# Designing an antibody Fv against rice Glutaredoxin-C15

The binder covers an arginine-rich surface of rice Glutaredoxin-C15, made up of a helix and the loop after it, a neighbouring strand and the start of another helix.

Target sequence: MERVAKLSTEKAVVIFTASNCPMCHTVVSLFSDLGVGAAVHELDRDPLHGRDMERDLARRLGRSPPVPAVFIAGKLVGSTDRVMSLHLAGKLVPMLKAAGAIWL

Starting Fv: VH: EVQLVQSGAEVKKPGASVKVSCKASGYTLTRYFIHWVRQAPGQGLEWIGYIKPIDGSTTYRRKFQGRVTMTADTSTSTVYMELSSLRSEDTAVYYCARHLDEVLSLAYWGQGTLVTVSS VL: DVQVTQSPSSLSASVGDRVTITCRSSQSSSSNYNYDTLSWYLHKPGKAPQLLIYEASNRASGVPDRFSGSGSGTDFTLTISSLQPEDFATYYCQQDDKGRVTFGQGTKVEIK

Predicted complex (target, then binder):
């Protein structure tokens, strides 16, 4: 079973990151500010699976580095620009409510 | 402005190899995959595979596995596709392509390279 | 492997006609992506393919508004509301599956 596929459904919001990634901090902070209890997986801190997960995420996003990678309700939403665009368009919060990530 | 400029047309004999280049400009080559797509006369578009220029890793359509090699030279911002053991059915126009930023649709295409395989 | 099937394989039409082309994918991107990974392209002999529609329904930059995409999941449609002389071409749909690209077989739109 693919590790990314399994982990991406672990919570309503799952974010894959790396420790040397400025935009990862920005995206994680956005979800925290919205009151979301996201699962955060740092690829470079996972010696057993991190490299394979990075390869999988790169295939899904078509780019390198593939972080941050944001999943909502088990579906890939995108990386930084996609998430920020959804938020600025007022679409991110309704998506989070539909996924049960926030209750207000 | 993103541009992909390919090497010129090639005429090859069966059994030979061809190496097509694709020079990228207007962005950092290592950030995006480069896909290769071909069209033989009278046929539809056929995906060959992609290269990840940052580390040179590749994924090929199964039918090309063992005959295609893709490489990247980041110092010249150029990727290459080499097809070996050429057959007449490999006669086609070969394209390199890159997708949009955060959208998996192939928006940027090279001008195409005609490879003709004939005796 | 994702299978992508277009219908019809070819059609004849006149300038000003409404043209519809359908695309069926063997599996939906919605199990993995929060969007459809379905694209539409125009291809003329001697020219590179041109992206028309991305993510099922968004027009690419510079594409005239007579082109529209619709559908979701596994069933998609490209519509040309009023066919122009420059629109006689072959149209392809394309799906991405974790980096692997599949094109439909193409739909040739010919002058009647």
């Amino acid at each position: 079973m693919e590790r990314v596929a399994k982990l991406s459904t672990e919570k309503a919001v799952v974010i894959f990151t790396a420790s040397n990634c400025p935009m990862c901090h920005t995206v994680v902070s956005l979800f925290s500010d919205l009151g979301v209890g996201a699962a955060v997986h740092e690829l470079d801190r996972d010696p057993l699976h991190g490299r394979d997960m990075e390869r999988d995420l790169a295939r899904r996003l078509g780019r390198s580095p593939p972080v941050p990678a944001v999943f909502i309700a088990g579906k890939l939403v995108g990386s930084t620009d996609r998430v920020m665009s959804l938020h600025l368009a007022g679409k991110l919060v309704p998506m989070l409510k539909a996924a049960g990530a926030i209750w207000l | 402005e993103v541009q992909l400029v390919q090497s010129g047309a090639e005429v090859k004999k069966p059994g030979a190899s061809v190496k097509v280049s694709c020079k990228a400009s207007g962005y950092t080559l290592t950030r995006y995959f480069i896909h290769w797509v071909r069209q033989a006369p009278g046929q539809g578009l056929e995906w060959i595979g992609y290269i990840k220029p940052i580390d040179g890793s590749t994924t090929y359509r199964r039918k090309f596995q063992g005959r295609v090699t893709m490489t990247a030279d980041t110092s010249t911002s150029t990727v290459y596709m080499e097809l070996s053991s050429l057959r007449s059915e490999d006669t086609a126009v070969y394209y390199c392509a890159r997708h949009l930023d955060e959208v998996l649709s192939l928006a940027y295409w090279g001008q195409g390279t005609l490879v003709t395989v004939s005796s | 492997d994702v299978q992508v099937t277009q219908s019809p394989s070819s059609l004849s039409a006149s300038v000003g006609d409404r043209v519809t082309i359908t695309c069926r994918s063997s599996q939906s991107s919605s199990s993995n992506y929060n969007y459809d990974t379905l694209s539409w392209y125009l291809h003329k002999p001697g020219k590179a393919p041109q992206l028309l529609i991305y993510e099922a329904s968004n027009r690419a930059s510079g594409v005239p508004d007579r082109f529209s995409g619709s559908g979701s999941g596994t069933d998609f449609t490209l519509t040309i509301s009023s066919l122009q002389p420059e629109d006689f071409a072959t149209y392809y749909c394309q799906q991405d599956d974790k980096g692997r690209v599949t094109f439909g077989q193409g739909t040739k739109v010919e002058i009647k």

All structures and binding effects here, however plausible, are computed rather than measured. Numbering is sequential along each chain. Each candidate is compared with the parent sequence, the best design up to that point.

## Light-chain Ser30 to Trp and Tyr35 to Leu

Ser30 hydrogen-bonds through its backbone to target Lys75, and Tyr35 rests against target Arg82. What does replacing both do?

The candidate ranks far worse. It cannot be placed reliably on the target, so the cause is unclear.

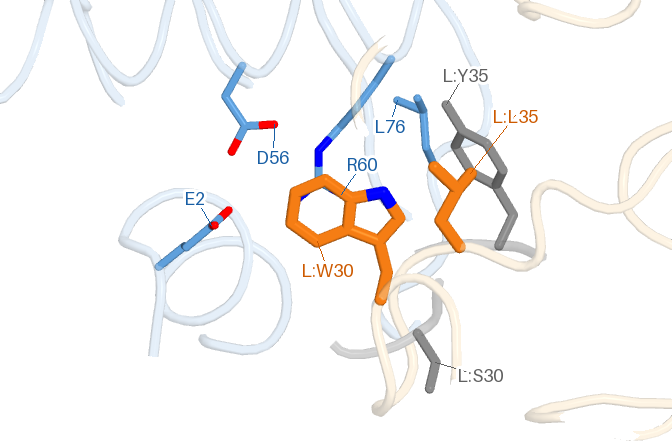
Light-chain Ser30 to Trp and Tyr35 to Leu (old gray, overlaid on the new pose; new orange), with target Glu2, Asp56, Arg60 and Leu76 (blue). Here and below, any dashes link polar atoms that lie close in one sampled model; the text follows the consensus of the predictions, so the two can differ.

## Heavy-chain Phe33 to Arg, His99 to Tyr and Glu102 to Thr

Phe33 and His99 meet target Gly62, while Glu102 forms a salt bridge with target Arg63. How do their replacements fare?

They are predicted to weaken binding greatly, and the pose is uncertain. Adding positive charge and removing an acid probably suits this basic surface poorly.

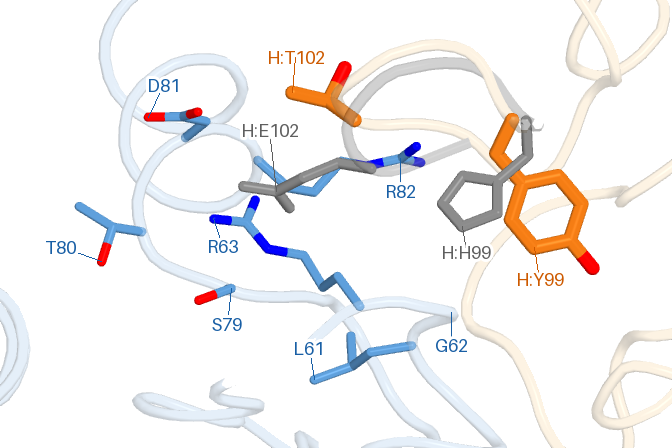
Heavy-chain Glu102 to Thr and His99 to Tyr, with target Gly62, Arg63 and Arg82.

## Heavy-chain Ser57 to Asp

Ser57, in CDR-H2, has no lasting contact with the target. Does an acid here matter?

This candidate ranks better and becomes the parent sequence. Asp57 forms a salt bridge with target Arg59, the likely source of the gain.

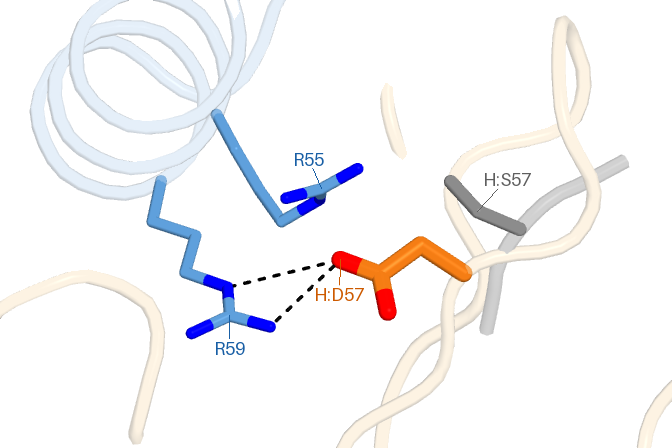
Heavy-chain Ser57 to Asp, with target Arg55 and Arg59.

## Heavy-chain Ile54 to Tyr

Ile54 only grazes target Ser64. What does a larger, aromatic side chain do?

It ranks about the same and is not kept. Tyr54 lies against Ser64, but losses elsewhere, including the bridge from heavy-chain Glu102 to target Arg63, may offset that.

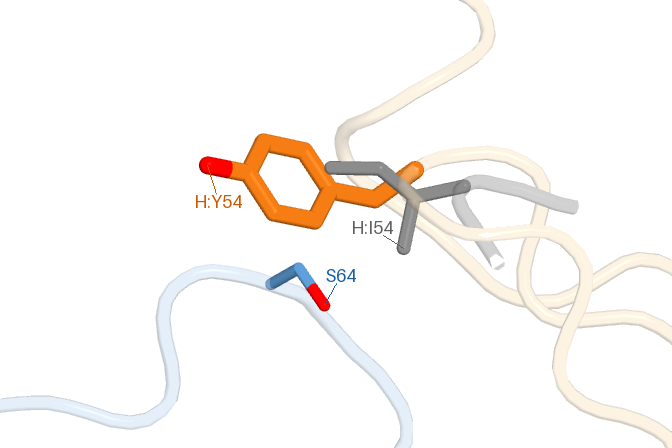
Heavy-chain Ile54 to Tyr, with target Ser64.

## Heavy-chain Asp101 to Ser

Asp101, in CDR-H3, hydrogen-bonds through its backbone to target Arg63. What follows from removing its charge?

The replacement is predicted to strengthen binding and is carried forward. Ser101 only brushes Arg63, so the benefit may be less repulsion from nearby target Asp81.

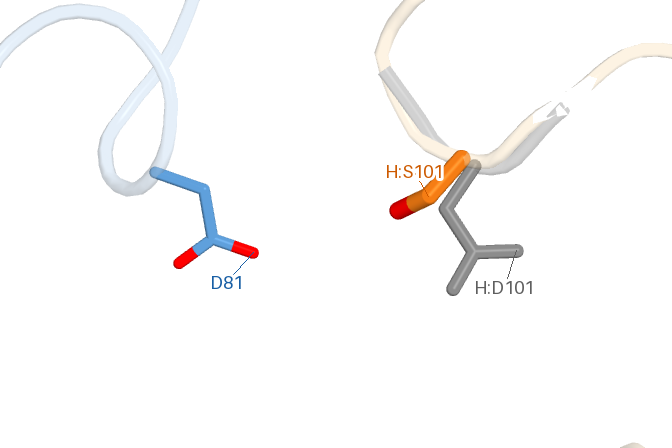
Heavy-chain Asp101 to Ser, with target Asp81.

## Heavy-chain Asp57 to Glu and His99 to Ser

Asp57 now pairs with target Arg55 and Arg59, while His99 covers target Gly62 and bonds to its backbone. What if one lengthens and the other shrinks?

A much weaker binder is expected. Glu57 keeps both bridges, but Ser99 hardly reaches Gly62, and heavy-chain Phe33 loses its backbone bond there. Lost bulk at 99 is the likelier cause.

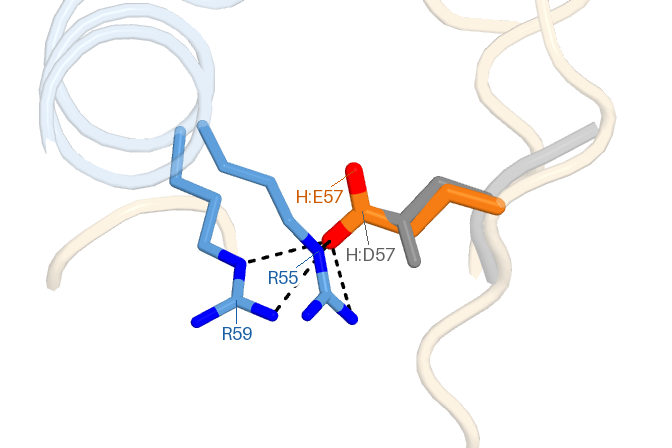
Heavy-chain Asp57 to Glu, with target Arg55 and Arg59.

## Heavy-chain Tyr32 to Phe and Lys52 to Asn

Tyr32 leans on target Arg63, and Lys52 forms a salt bridge with target Glu54. How does the new pair compare?

It ranks better, and both replacements join the parent sequence. Phe32 keeps the Arg63 contact, Asn52 hydrogen-bonds to target Ser64, and heavy-chain Asp55 gains a bridge to target Arg55. Removing lysine's charge may help the neighbouring acids engage the arginines.

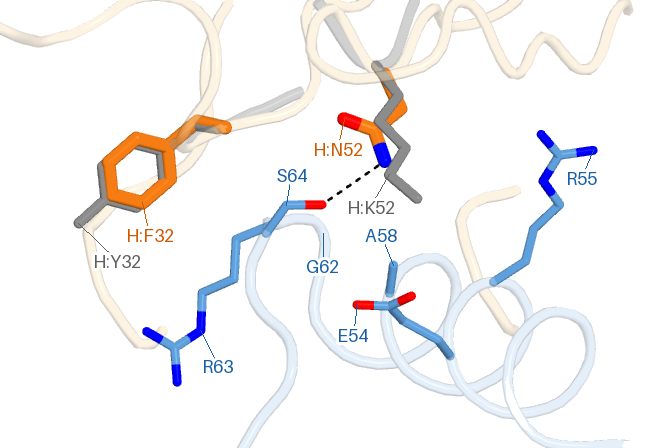
Heavy-chain Lys52 to Asn and Tyr32 to Phe, with target Glu54, Arg55, Arg63 and Ser64.

## Heavy-chain Arg31 to Trp and Glu102 to Phe, light-chain Lys98 to Thr

Arg31 shares a backbone bond with target Ser64, Glu102 bridges to target Arg63, and Lys98 lies against target Arg60. What happens without these three charges?

The candidate ranks far worse. Trp31 keeps its bond and Thr98 makes only glancing contacts. Phe102 touches target Asp81 but gives up the bridge and a bond to target Arg82, plausibly the main cost.

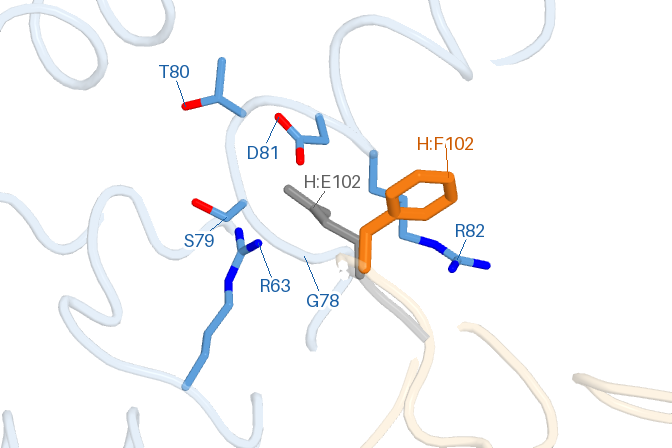
Heavy-chain Glu102 to Phe, with target Arg63, Asp81 and Arg82.

## Heavy-chain Phe33 to Gln, Asp57 to Trp and Glu102 to Tyr

Phe33 spreads over target Ala58, Arg59, Gly62 and Arg63, and both acids pair with target arginines. Where does this candidate land?

It is expected to bind far more weakly. Gln33 retains only Gly62, Trp57 meets target Met1 and Arg59, and Tyr102 meets target Asp81. Lost packing and lost salt bridges probably both contribute.

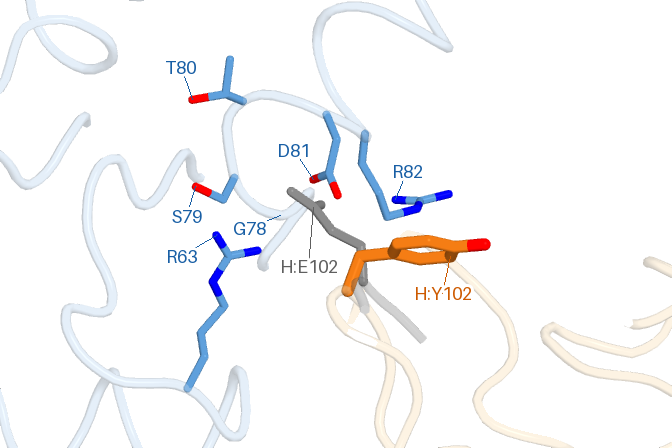
Heavy-chain Glu102 to Tyr, with target Arg63, Asp81 and Arg82.

## Heavy-chain Asp57 to Phe, light-chain Tyr33 to Asp and Lys98 to Glu

Asp57 bridges to target Arg55 and Arg59, Tyr33 touches target Arg60 and Leu76, and Lys98 also touches Arg60. What does shifting negative charge to the light chain do?

The result ranks far worse. Phe57 rests on Arg59 without bridging, Asp33 touches target Lys75 instead, and Glu98 skims Arg59. The lost bridges and tyrosine contacts are likely causes.

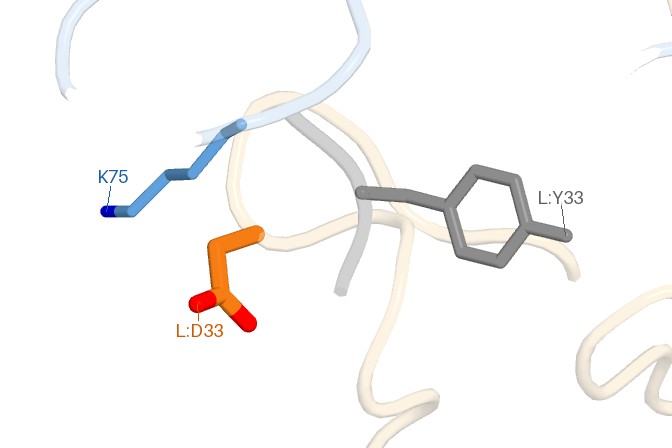
Light-chain Tyr33 to Asp, with target Lys75 and the old binder overlaid on the new pose.

## Heavy-chain Asp57 to Glu and Glu102 to Asp

Both acids form salt bridges with target arginines. Does their length matter?

The ranking hardly moves, and the parent sequence stays. Glu57 still pairs with target Arg59, and Asp102 with target Arg63, suggesting that charge matters more than length.

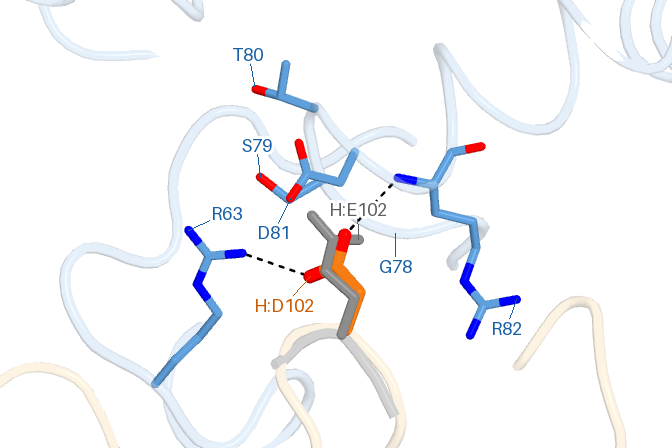
Heavy-chain Glu102 to Asp, with target Arg63, Asp81 and Arg82.

## Heavy-chain Phe33 to Tyr and Asp57 to Ser, light-chain Lys98 to Arg

Phe33 covers the helix end around target Gly62, Asp57 holds target Arg55 and Arg59, and Lys98 adjoins target Arg60. How does this combination fare?

It is predicted to weaken binding sharply. Tyr33 adds bonds to the target backbone and Arg98 stays beside Arg60, but Ser57 loses contact. The missing acid probably contributes, as may a lost backbone bond between light-chain Gly99 and target Arg59.

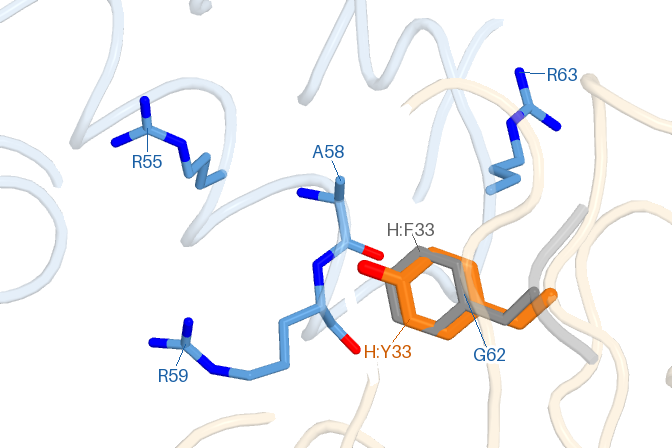
Heavy-chain Phe33 to Tyr, with target Ala58, Arg59, Gly62 and Arg63.

## Heavy-chain Phe32 to Tyr

Phe32 sits against target Arg63. Does restoring the hydroxyl change anything?

The candidate ranks about level, so Phe32 stays. Either ring makes the contact, which suggests that Asn52 drove the earlier paired gain.

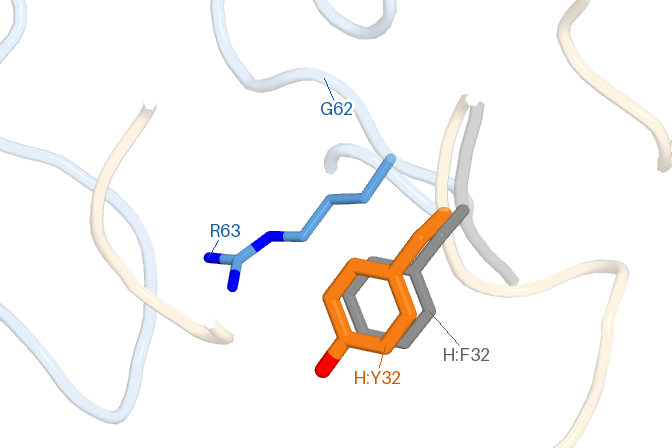
Heavy-chain Phe32 to Tyr, with target Gly62 and Arg63.

## Light-chain Asn34 to Leu

Asn34 shares a backbone bond with target Leu76 and touches target Val77 and Met95. What does a nonpolar side chain do?

Predicted binding is essentially unchanged, and Asn34 remains. Leu34 keeps those contacts and adds target Lys75, so the side-chain amide seems dispensable.

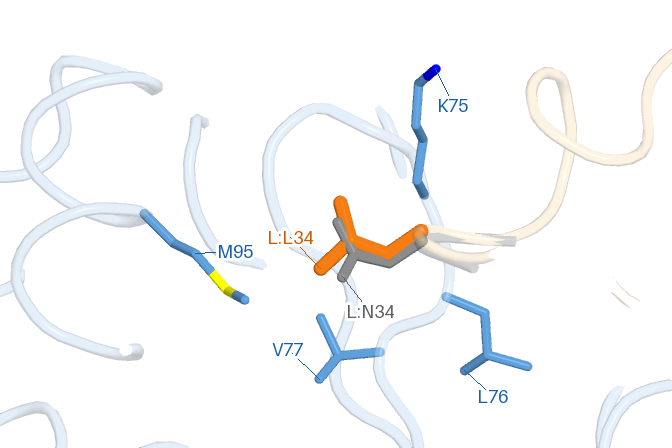
Light-chain Asn34 to Leu, with target Lys75, Leu76, Val77 and Met95.

## Heavy-chain Ile54 to Tyr and His99 to Ile, light-chain Asn34 to Pro

Ile54 touches target Ser64, His99 covers target Gly62, and Asn34 bonds to target Leu76. What comes of replacing all three?

The candidate ranks slightly better and becomes the parent sequence. Tyr54 and Ile99 keep the same partners. Pro34, lacking a backbone NH, loses the bond but lies along target Lys75, Leu76 and Val77. Proline may stiffen the loop, though no single replacement can be credited.

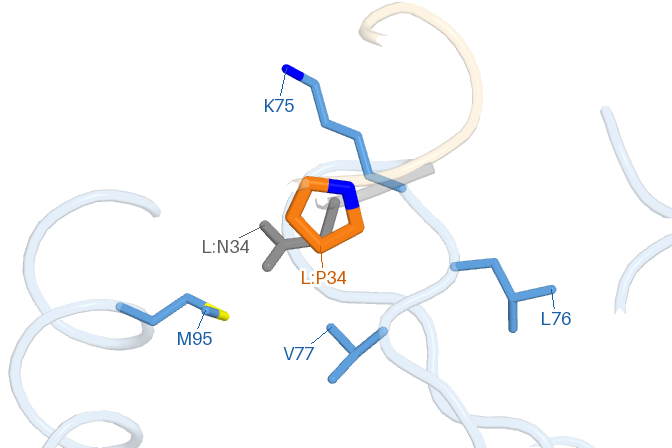
Light-chain Asn34 to Pro, with target Lys75, Leu76, Val77 and Met95.

## Light-chain Lys98 to Asn

Lys98 lies against the similarly charged target Arg60. What if it becomes neutral?

The rank is much the same, and Lys98 stays. Asn98 merely brushes target Arg59 and Arg60, perhaps trading packing for reduced repulsion.

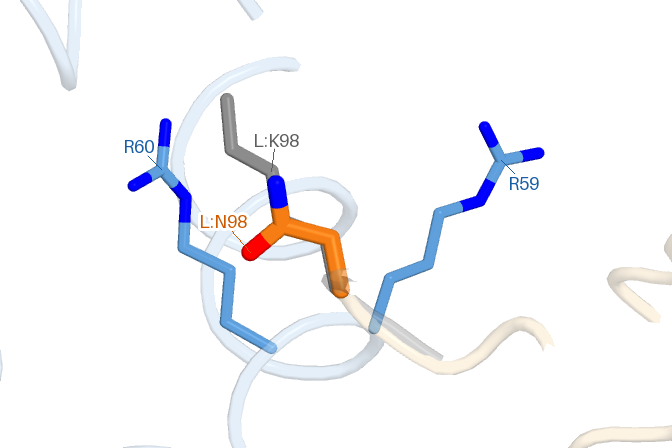
Light-chain Lys98 to Asn, with target Arg59 and Arg60.

## Heavy-chain Arg31 to Ser and Thr59 to Asp

Arg31 bonds to target Ser64 through its backbone, and Thr59 scarcely reaches target Arg59. Does a more negative binder fare differently?

It is expected to bind about equally, and neither replacement is kept. Ser31 preserves the bond and Asp59 forms no bridge, suggesting that added charge needs a well-placed partner.

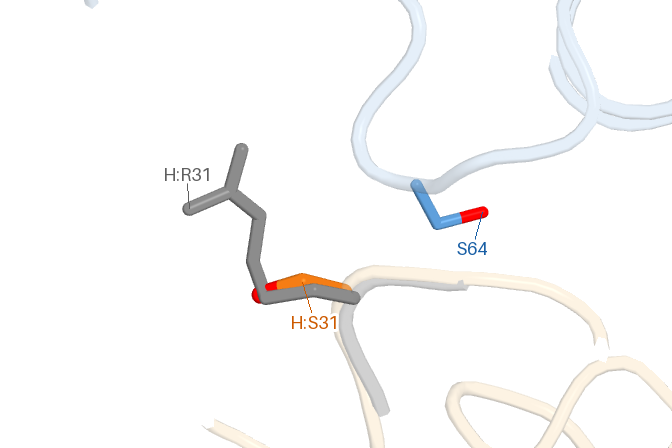
Heavy-chain Arg31 to Ser, with target Ser64.

## Light-chain Lys98 to Glu

With Lys98 still against target Arg60, what does reversing its charge do?

The candidate ranks alongside the parent sequence, which stays. Glu98 forms a salt bridge with Arg60, while heavy-chain Tyr50 loses its bond to target Arg59. The contacts do not clearly explain why Lys, Asn and Glu rank alike.

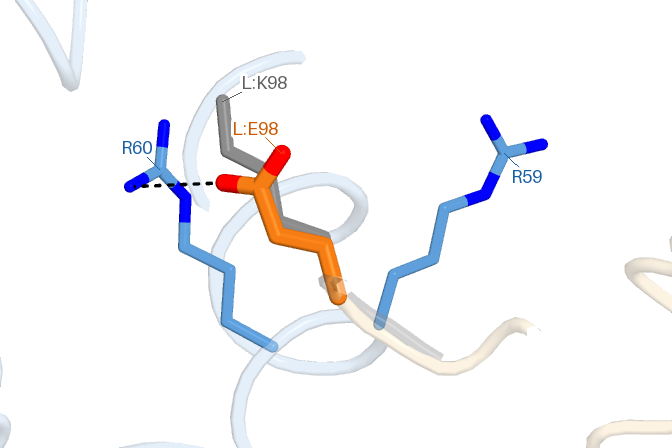
Light-chain Lys98 to Glu, with target Arg59 and Arg60.

## What this target wants from a binder

The best design ranks far better than the start. It carries heavy-chain Phe32, Asn52, Tyr54, Asp57, Ile99 and Ser101, plus light-chain Pro34.

Its sequence: VH: EVQLVQSGAEVKKPGASVKVSCKASGYTLTRFFIHWVRQAPGQGLEWIGYINPYDGDTTYRRKFQGRVTMTADTSTSTVYMELSSLRSEDTAVYYCARILSEVLSLAYWGQGTLVTVSS VL: DVQVTQSPSSLSASVGDRVTITCRSSQSSSSNYPYDTLSWYLHKPGKAPQLLIYEASNRASGVPDRFSGSGSGTDFTLTISSLQPEDFATYYCQQDDKGRVTFGQGTKVEIK

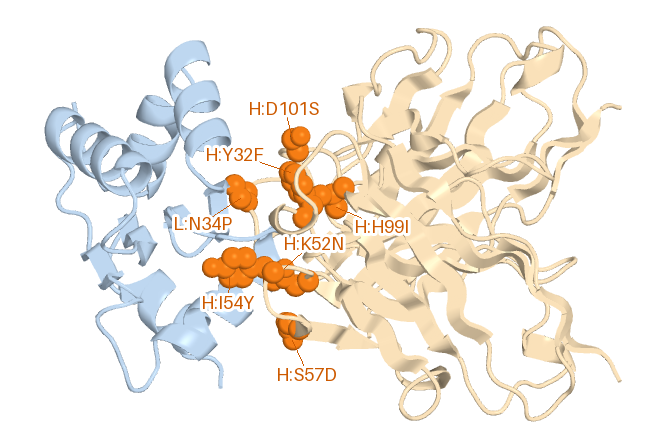
The final complex, with the target pale blue, the binder pale orange and replaced side chains as orange spheres.

On the heavy chain, the predictions favor an acid at 57 facing target Arg55 and Arg59, and small, neutral polar residues at 52 and 101. Combined replacements suggest, less firmly, keeping Phe at 33, the bulk of His or Ile at 99, and an acid at 102, although its bridge to target Arg63 is absent from the final model.

On the light chain, they favor keeping Tyr33 and Tyr35 against target Arg60, Leu76 and Arg82, again on combined evidence. Light-chain 34 and 98 and heavy-chain 31, 32 and 54 tolerate some variety.

The predictions argue against trading the heavy-chain acids at 57 and 102 for aromatic rings, placing an acid at heavy-chain 101, or thinning the packing over target Gly62.